The target was a response regulator receiver domain-containing protein from Flavobacteriaceae, possibly represented here by a single domain. Its site lay toward the C-terminal end of the sequence, where strands, flanking helices and connecting loops presented both hydrophobic and charged side chains.

Target sequence: MKKLQQYIVVDDDRTNNLICEYVIKDWDPQARVQLFLEPELALKNIEENHKDFGFPVLLFLDVNMPSMSGWEFLDIFKTFDDDIKKSFVIYILTSSTEDFSREAEEYPFVSGFLSKPLKKKYLENIELEMEAISE

Starting nanobody (VHH): QVQLVETGGGLVQPGGSLRLSCTASGFKISVSSMHWVRQAPGKGLEWLSGIQGLEPFTFYADSVKGRFTISRDNAKNTLYLQMNSLQPDDTAVYFCAKSLFGGFRGGLAYWGQGTQVTVSS

A model of the two together, with the target as the first chain:
């Protein structure tokens, strides 16, 4: 019995969303990938459909989005029920290498910060870390 | 099993420097988020610095930014904290810690025994 790994990508840049989908599907052809251009719709989907999520849902989240920044997204996400939040492993996917020390302190539930574009090596390392827990 | 062993603590004069080491076993430091945390006498835990496994971004608490530097040597599976411009209020037991999968600062589950740093004249 095979569980589908779930990915959510939230980025107002259509090209980045498609690159993410390509990299994820090349890594795991069976993956369920949901792409959102609008962070508000992603939040609605997460809250309404949380019963359908297994652990972990890998969320790749852009910071610089016009209608709602990735930080504003996280401010709303952190108010969700614990059952929802516990399903997610969140990575900030950014084109910047600036210092995110304050954000790491303010959002301790963020699992990591990654540079765009999404790379297969990120997925490999995430899988290695998941397997370390299982042993 | 995961084990973390801190070394390099000691007595140092104000303005001095120390380099702490944390040798890890049971996992690859290169794929894990690693952190330094301290506990001063009579106080709670204070997170100081972190380094990611995936992209080696580094993170610092405001209280130590500019004075402390986190780094690692993947070949030796060892995490470092270079501490400069030490002052008496830096006196504490210093711990290295590893996050669980899915956590960063909020998921520190594996800790070393700690090493004492004392800054005194």
């Amino acid at each position: 019995m095979k569980k589908l790994q779930q990915y959510i990508v939230v980025d107002d840049d259509r090209t980045n969303n498609l690159i993410c989908e390509y990299v994820i599907k090349d890594w795991d052809p069976q993956a369920r990938v949901q792409l959102f251009l609008e962070p508000e719709l992603a939040l609605k989907n997460i809250e309404e459909n949380h019963k359908d999520f297994g652990f972990p849902v890998l969320l790749f989240l852009d910071v610089n989005m016009p209608s709602m920044s990735g930080w504003e997204f996280l401010d709303i996400f952190k108010t969700f029920d614990d059952d929802i939040k516990k399903s997610f492993v969140i990575y900030i996917l950014t084109s910047s290498t600036e210092d995110f020390s304050r954000e790491a302190e303010e959002y301790p539930f963020v699992s990591g910060f990654l540079s765009k574009p999404l790379k297969k090596k990120y997925l490999e390392n995430i899988e290695l870390e998941m397997e370390a827990i299982s042993e | 099993q995961v084990q973390l062993v801190e070394t390099g603590g000691g007595l140092v004069q104000p303005g001095g420097s120390l380099r702490l080491s944390c040798t890890a076993s049971g996992f690859k430091i290169s794929v894990s988020s690693m952190h330094w945390v301290r506990q001063a006498p009579g106080k709670g835990l204070e997170w100081l610095s972190g380094i990611q496994g995936l992209e080696p971004f580094t993170f610092y608490a405001d209280s130590v930014k500019g004075r402390f530097t986190i780094s690692r040597d993947n070949a030796k599976n060892t995490l470092y904290l270079q501490m400069n411009s030490l002052q008496p209020d830096d006196t504490a037991v210093y711990f290295c810690a590893k996050s669980l999968f899915g956590g960063f600062r909020g998921g520190l589950a594996y800790w070393g025994q700690g090493t004492q740093v004392t800054v005194s004249s």

All structures were modelled, and every effect on binding is a prediction drawn from them, not a measurement. Residues are numbered sequentially along each chain, without an antibody numbering scheme.

In the starting model, the nanobody's CDR2 lay against target strand residues G112 to L114 and the helix bearing Y122. CDR3 reached from that helix across to target A104, E105 and P108. Each candidate was built on and compared with the template, meaning the best design up to that point.

The first candidate carried T58N in CDR2, where the threonine only grazed target D99 and S101. Its ranking was essentially unchanged, and the starting design remained the template. The asparagine was equally peripheral, which probably explains why exchanging these small polar residues mattered little.

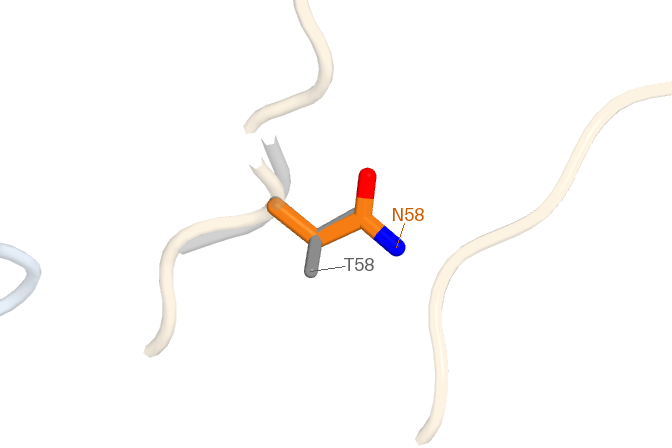
Close-up of T58N, with the old side chain gray and the new one orange; target residues, blue in close-ups, are too distant to appear here. Only one of the repeated predictions is pictured each time, with dashes for its possible hydrogen bonds; some don't hold up in repeat predictions, and the text doesn't count them.

E55D shortened a CDR2 glutamate that rested against target L114 and Y122 and hydrogen-bonded to the latter. The mutation was predicted to be harmless but was not adopted. Aspartate kept those contacts and added hydrogen bonds to the side chain and backbone of target S115. Either acid apparently suited the position, although the added bonds brought no net gain.

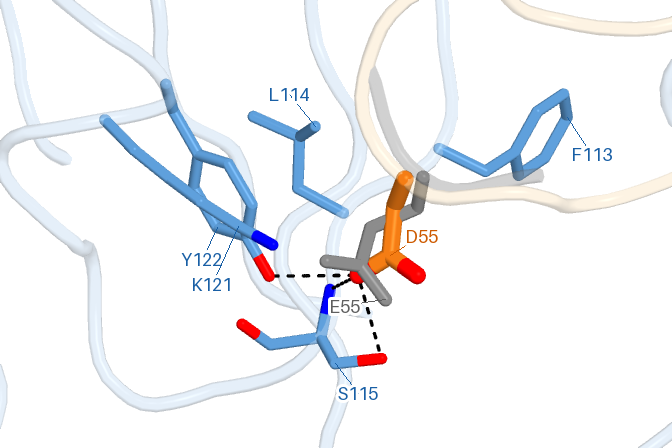
E55D beside target L114, S115 and Y122.

E55Y replaced the same glutamate, with its contacts to target L114 and Y122, by an aromatic residue. This candidate ranked worse. It could not be placed reliably on the target, so its contacts were unknown. Together with E55D, the result suggested a preference for a carboxylate over a bulky neutral ring.

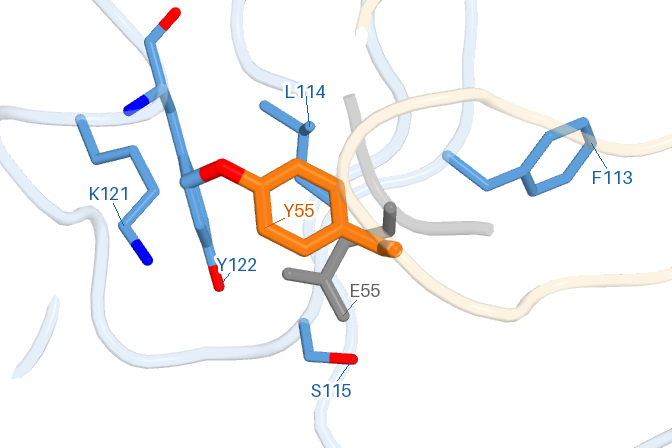
E55Y with target L114, S115 and Y122.

F59L altered a CDR2 phenylalanine that lay against target F100, S101, A104 and F113. The calculation disfavored it. Leucine retained the other partners but no longer reached F113, and elsewhere binder G102 lost its backbone hydrogen bond to target S111. The full ring was probably needed to span this patch.

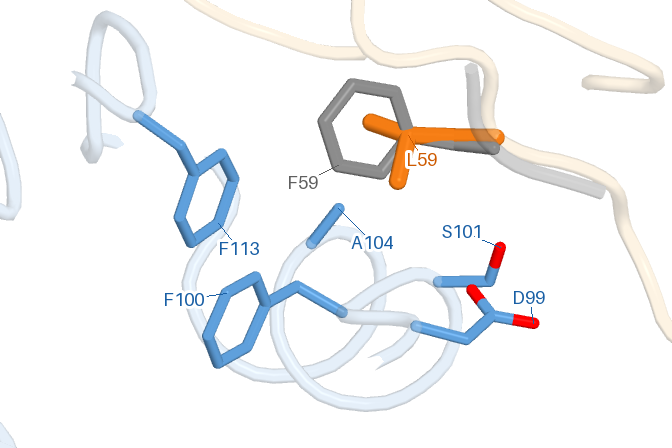
F59L among target F100, S101, A104 and F113.

In CDR3, L100N exchanged a leucine that made only glancing contact with target E129. The candidate ranked far worse and yielded no dependable binding geometry. So marginal a contact did not explain the loss, and an effect on the loop's own conformation was one possibility.

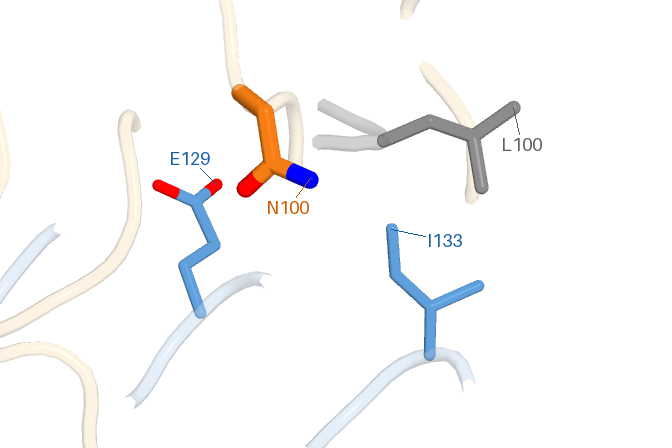
L100N overlaid on the template's pose, near target E129 and I133.

L100H put histidine in place of that leucine at the fringe of target E129. The calculation was indifferent, and the template stayed as it was. Histidine formed no persistent target contact, while binder V31 came to rest against target N125. Leucine itself was thus dispensable, and perhaps a ring supported the loop in a way that asparagine could not.

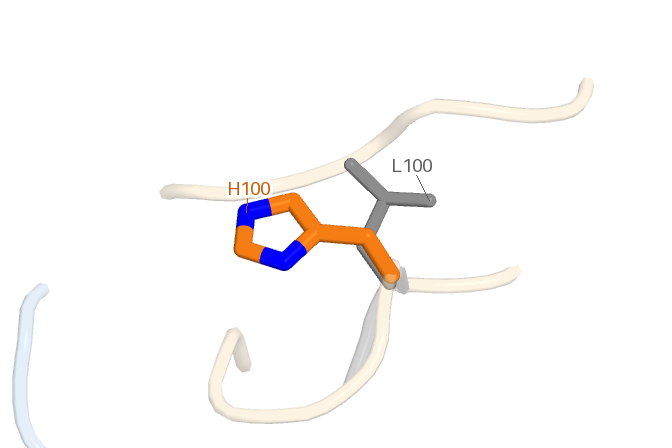
L100H, with no target residue near enough to be drawn.

F104W enlarged a CDR3 aromatic residue that touched target A104 and S111. Expected affinity stayed about the same, and phenylalanine was retained. Tryptophan contacted target A104 and P108 and formed a main-chain hydrogen bond with P108, while binder G106 lost its own bond to that proline. The contacts seemed merely to have been redistributed.

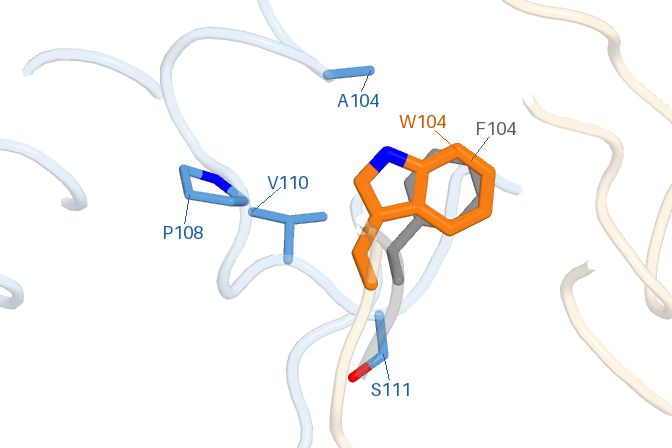
F104W next to target A104, P108, V110 and S111.

R105L removed the charge from a CDR3 arginine that lay along target E105 and P108 and formed a salt bridge with E105. The modelled interface improved, and this candidate became the template. Leucine kept the packing without the salt bridge, suggesting that nonpolar contact mattered more here than an ion pair, which must offset the cost of shedding water. Binder W47 also met target E105, but that contact had appeared in earlier candidates without any gain.

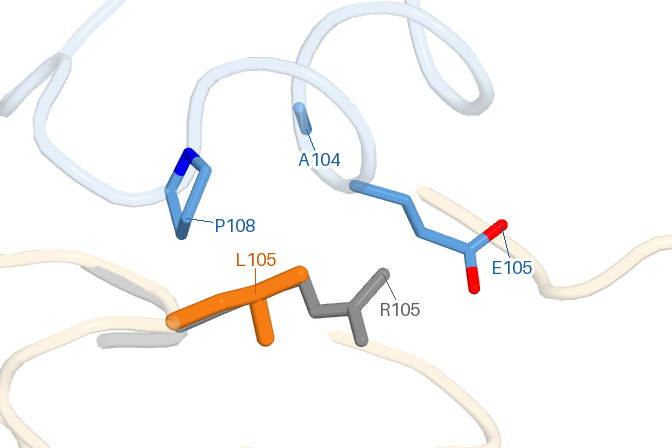
R105L against target A104, E105 and P108.

On the template carrying L105, F57G deleted a CDR2 ring that leaned on target F113. This was predicted to be harmful. Glycine made no lasting target contact, and binder F101 drew away from target P56 and I126, although CDR3 gained other contacts. Lost packing and a more flexible CDR2 backbone may both have contributed.

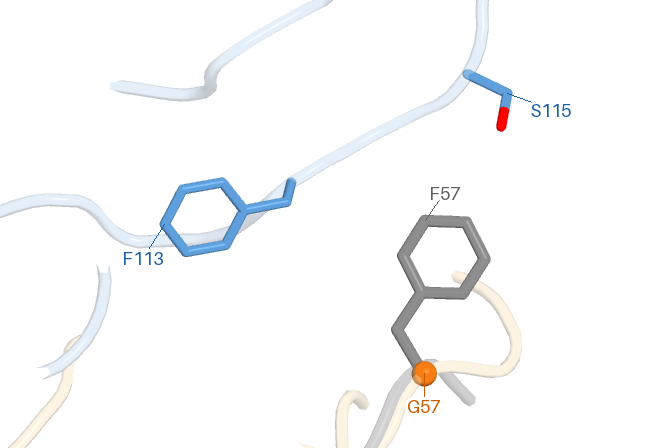
F57G near target F113 and S115.

F101H changed the CDR3 phenylalanine seated in a largely hydrophobic pocket of target F55, P56, V89, I126, E129 and M130. The modelled interface deteriorated. Histidine hydrogen-bonded to target Y91 and E129 but lost contact with F55 and P56. The new polar bonds apparently did not compensate for poorer hydrophobic filling.

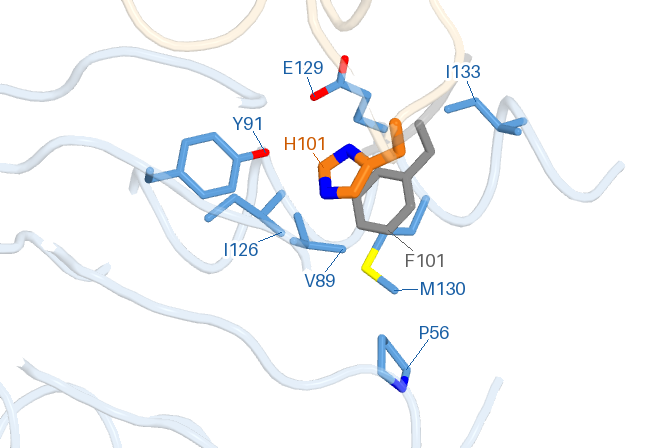
F101H surrounded by target P56, V89, Y91, I126, E129 and M130.

F59N placed a small amide where the binder's ring had covered target F100, S101, A104 and F113. It was strongly disfavored by the calculation, and no reliable arrangement of the complex emerged. The order of phenylalanine, then leucine, then asparagine was consistent with a need for broad nonpolar surface.

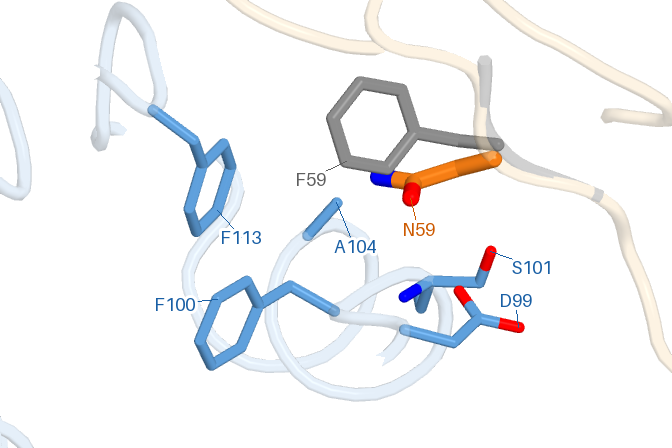
F59N superposed on the template's pose, with target F100, S101, A104 and F113.

F57R introduced a long cationic side chain in place of the CDR2 phenylalanine adjoining target F113. The candidate ranked better and became the template, now carrying F57R/R105L. Arginine still lay against target F113 and added hydrogen bonds to the backbones of target S96 and F113 and to the S115 side chain. Binder E55 also gained contact with S115. Unlike glycine, arginine preserved packing, and its ability to reach polar groups as well probably accounted for the gain.

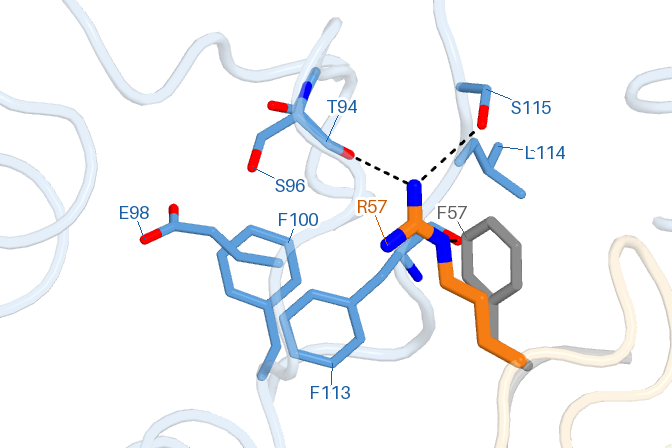
F57R with target S96, F113, L114 and S115.

F101L substituted an aliphatic side chain for the CDR3 ring in the pocket of target F55, P56, V89, I126, E129, M130 and I133. It ranked level with the template and was not carried forward. Leucine gave up F55 and P56 but held the rest, and CDR3 formed new main-chain hydrogen bonds with target P108 and V110. Similar bonds had accompanied histidine, so leucine's hydrophobicity was the likelier reason it was tolerated.

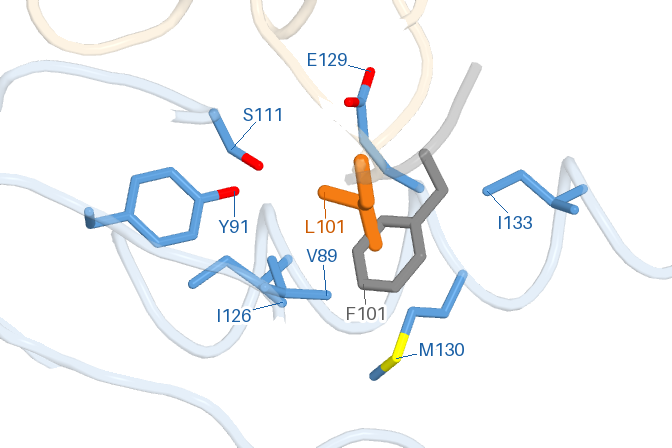
F101L among target V89, I126, E129, M130 and I133.

S99P altered a serine at the base of CDR3 that had no consistent contact with the target. The calculation favored the mutation, and the template became F57R/S99P/R105L. Proline did not engage the target either. Elsewhere, binder V31 gained a backbone hydrogen bond to target N125, and binder L54 traded target L114 for K121. The benefit was presumably indirect, perhaps arising because proline restricted the loop's backbone.

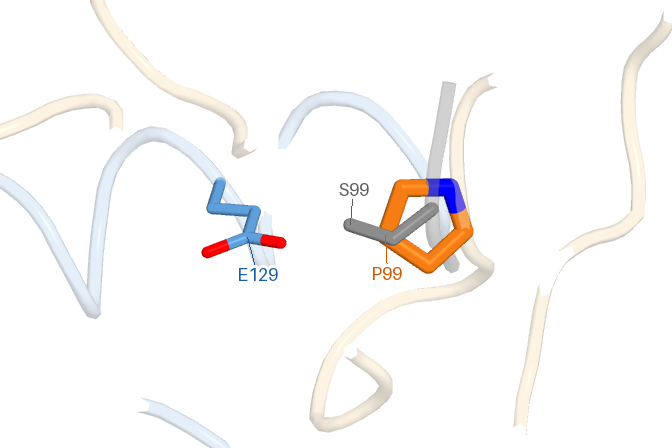
S99P, shown with target E129.

Q52L replaced a CDR2 glutamine that touched target G112 and F113 and hydrogen-bonded to the F113 backbone. The change was expected to reduce affinity sharply, and the complex could not be modelled with confidence. Leucine has similar bulk but no side-chain hydrogen-bonding groups, so it may have left the target strand's backbone without a partner.

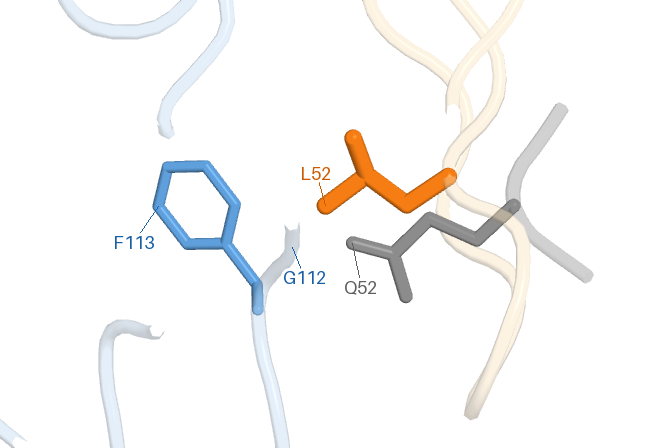
Q52L beside target G112 and F113.

F101I put a β-branched residue at the CDR3 position that contacted target F55, P56, V89, I126, E129, M130 and I133. This candidate ranked far worse. Isoleucine reached only V89, M130 and I133, and the backbone bond from binder G102 to target S111 disappeared. Because its isomer leucine had been tolerated, the likely cause was shape, with branching near the backbone hindering entry into the pocket.

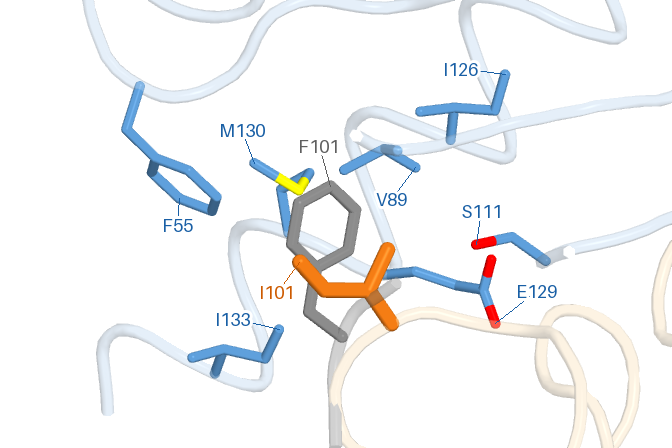
F101I with target F55, V89, I126, M130 and I133.

The best design overall was F57R/S99P/R105L. It ranked far better than the starting nanobody, and its interface was predicted with confidence.

Final sequence: QVQLVETGGGLVQPGGSLRLSCTASGFKISVSSMHWVRQAPGKGLEWLSGIQGLEPRTFYADSVKGRFTISRDNAKNTLYLQMNSLQPDDTAVYFCAKPLFGGFLGGLAYWGQGTQVTVSS

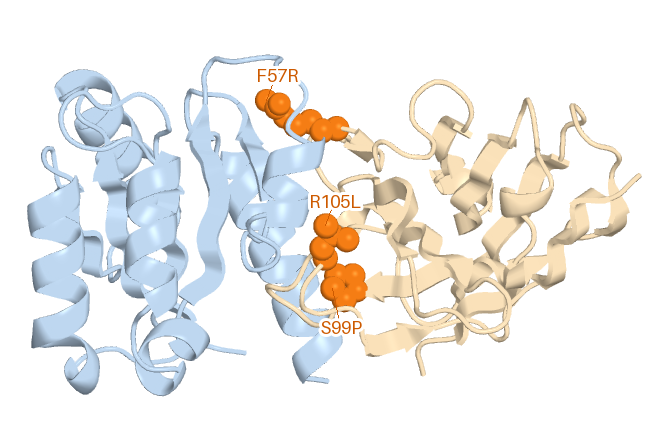
The final complex, with the target pale blue, the binder pale orange and the side chains that differ from the start as orange spheres.

Taken together, the predictions favored a binder that combined hydrophobic anchors with hydrogen bonds along the target strand from G112 to S115. The anchors were binder F59, whose ring spanned target F100, A104 and F113, and binder F101, for which leucine could substitute in the pocket around target V89, I126 and M130. Along the strand, the calculation preferred glutamine at binder position 52, either acid at 55 and arginine at 57. In CDR3 it favored proline at 99 and leucine over arginine at 105, and it tolerated histidine at 100 and tryptophan at 104, as it did asparagine at 58 in CDR2. The binder changes predicted to be harmful were loss of the amide at 52, tyrosine at 55, removal of the side chain at 57, a smaller residue at 59, asparagine at 100, and a polar or β-branched residue at 101.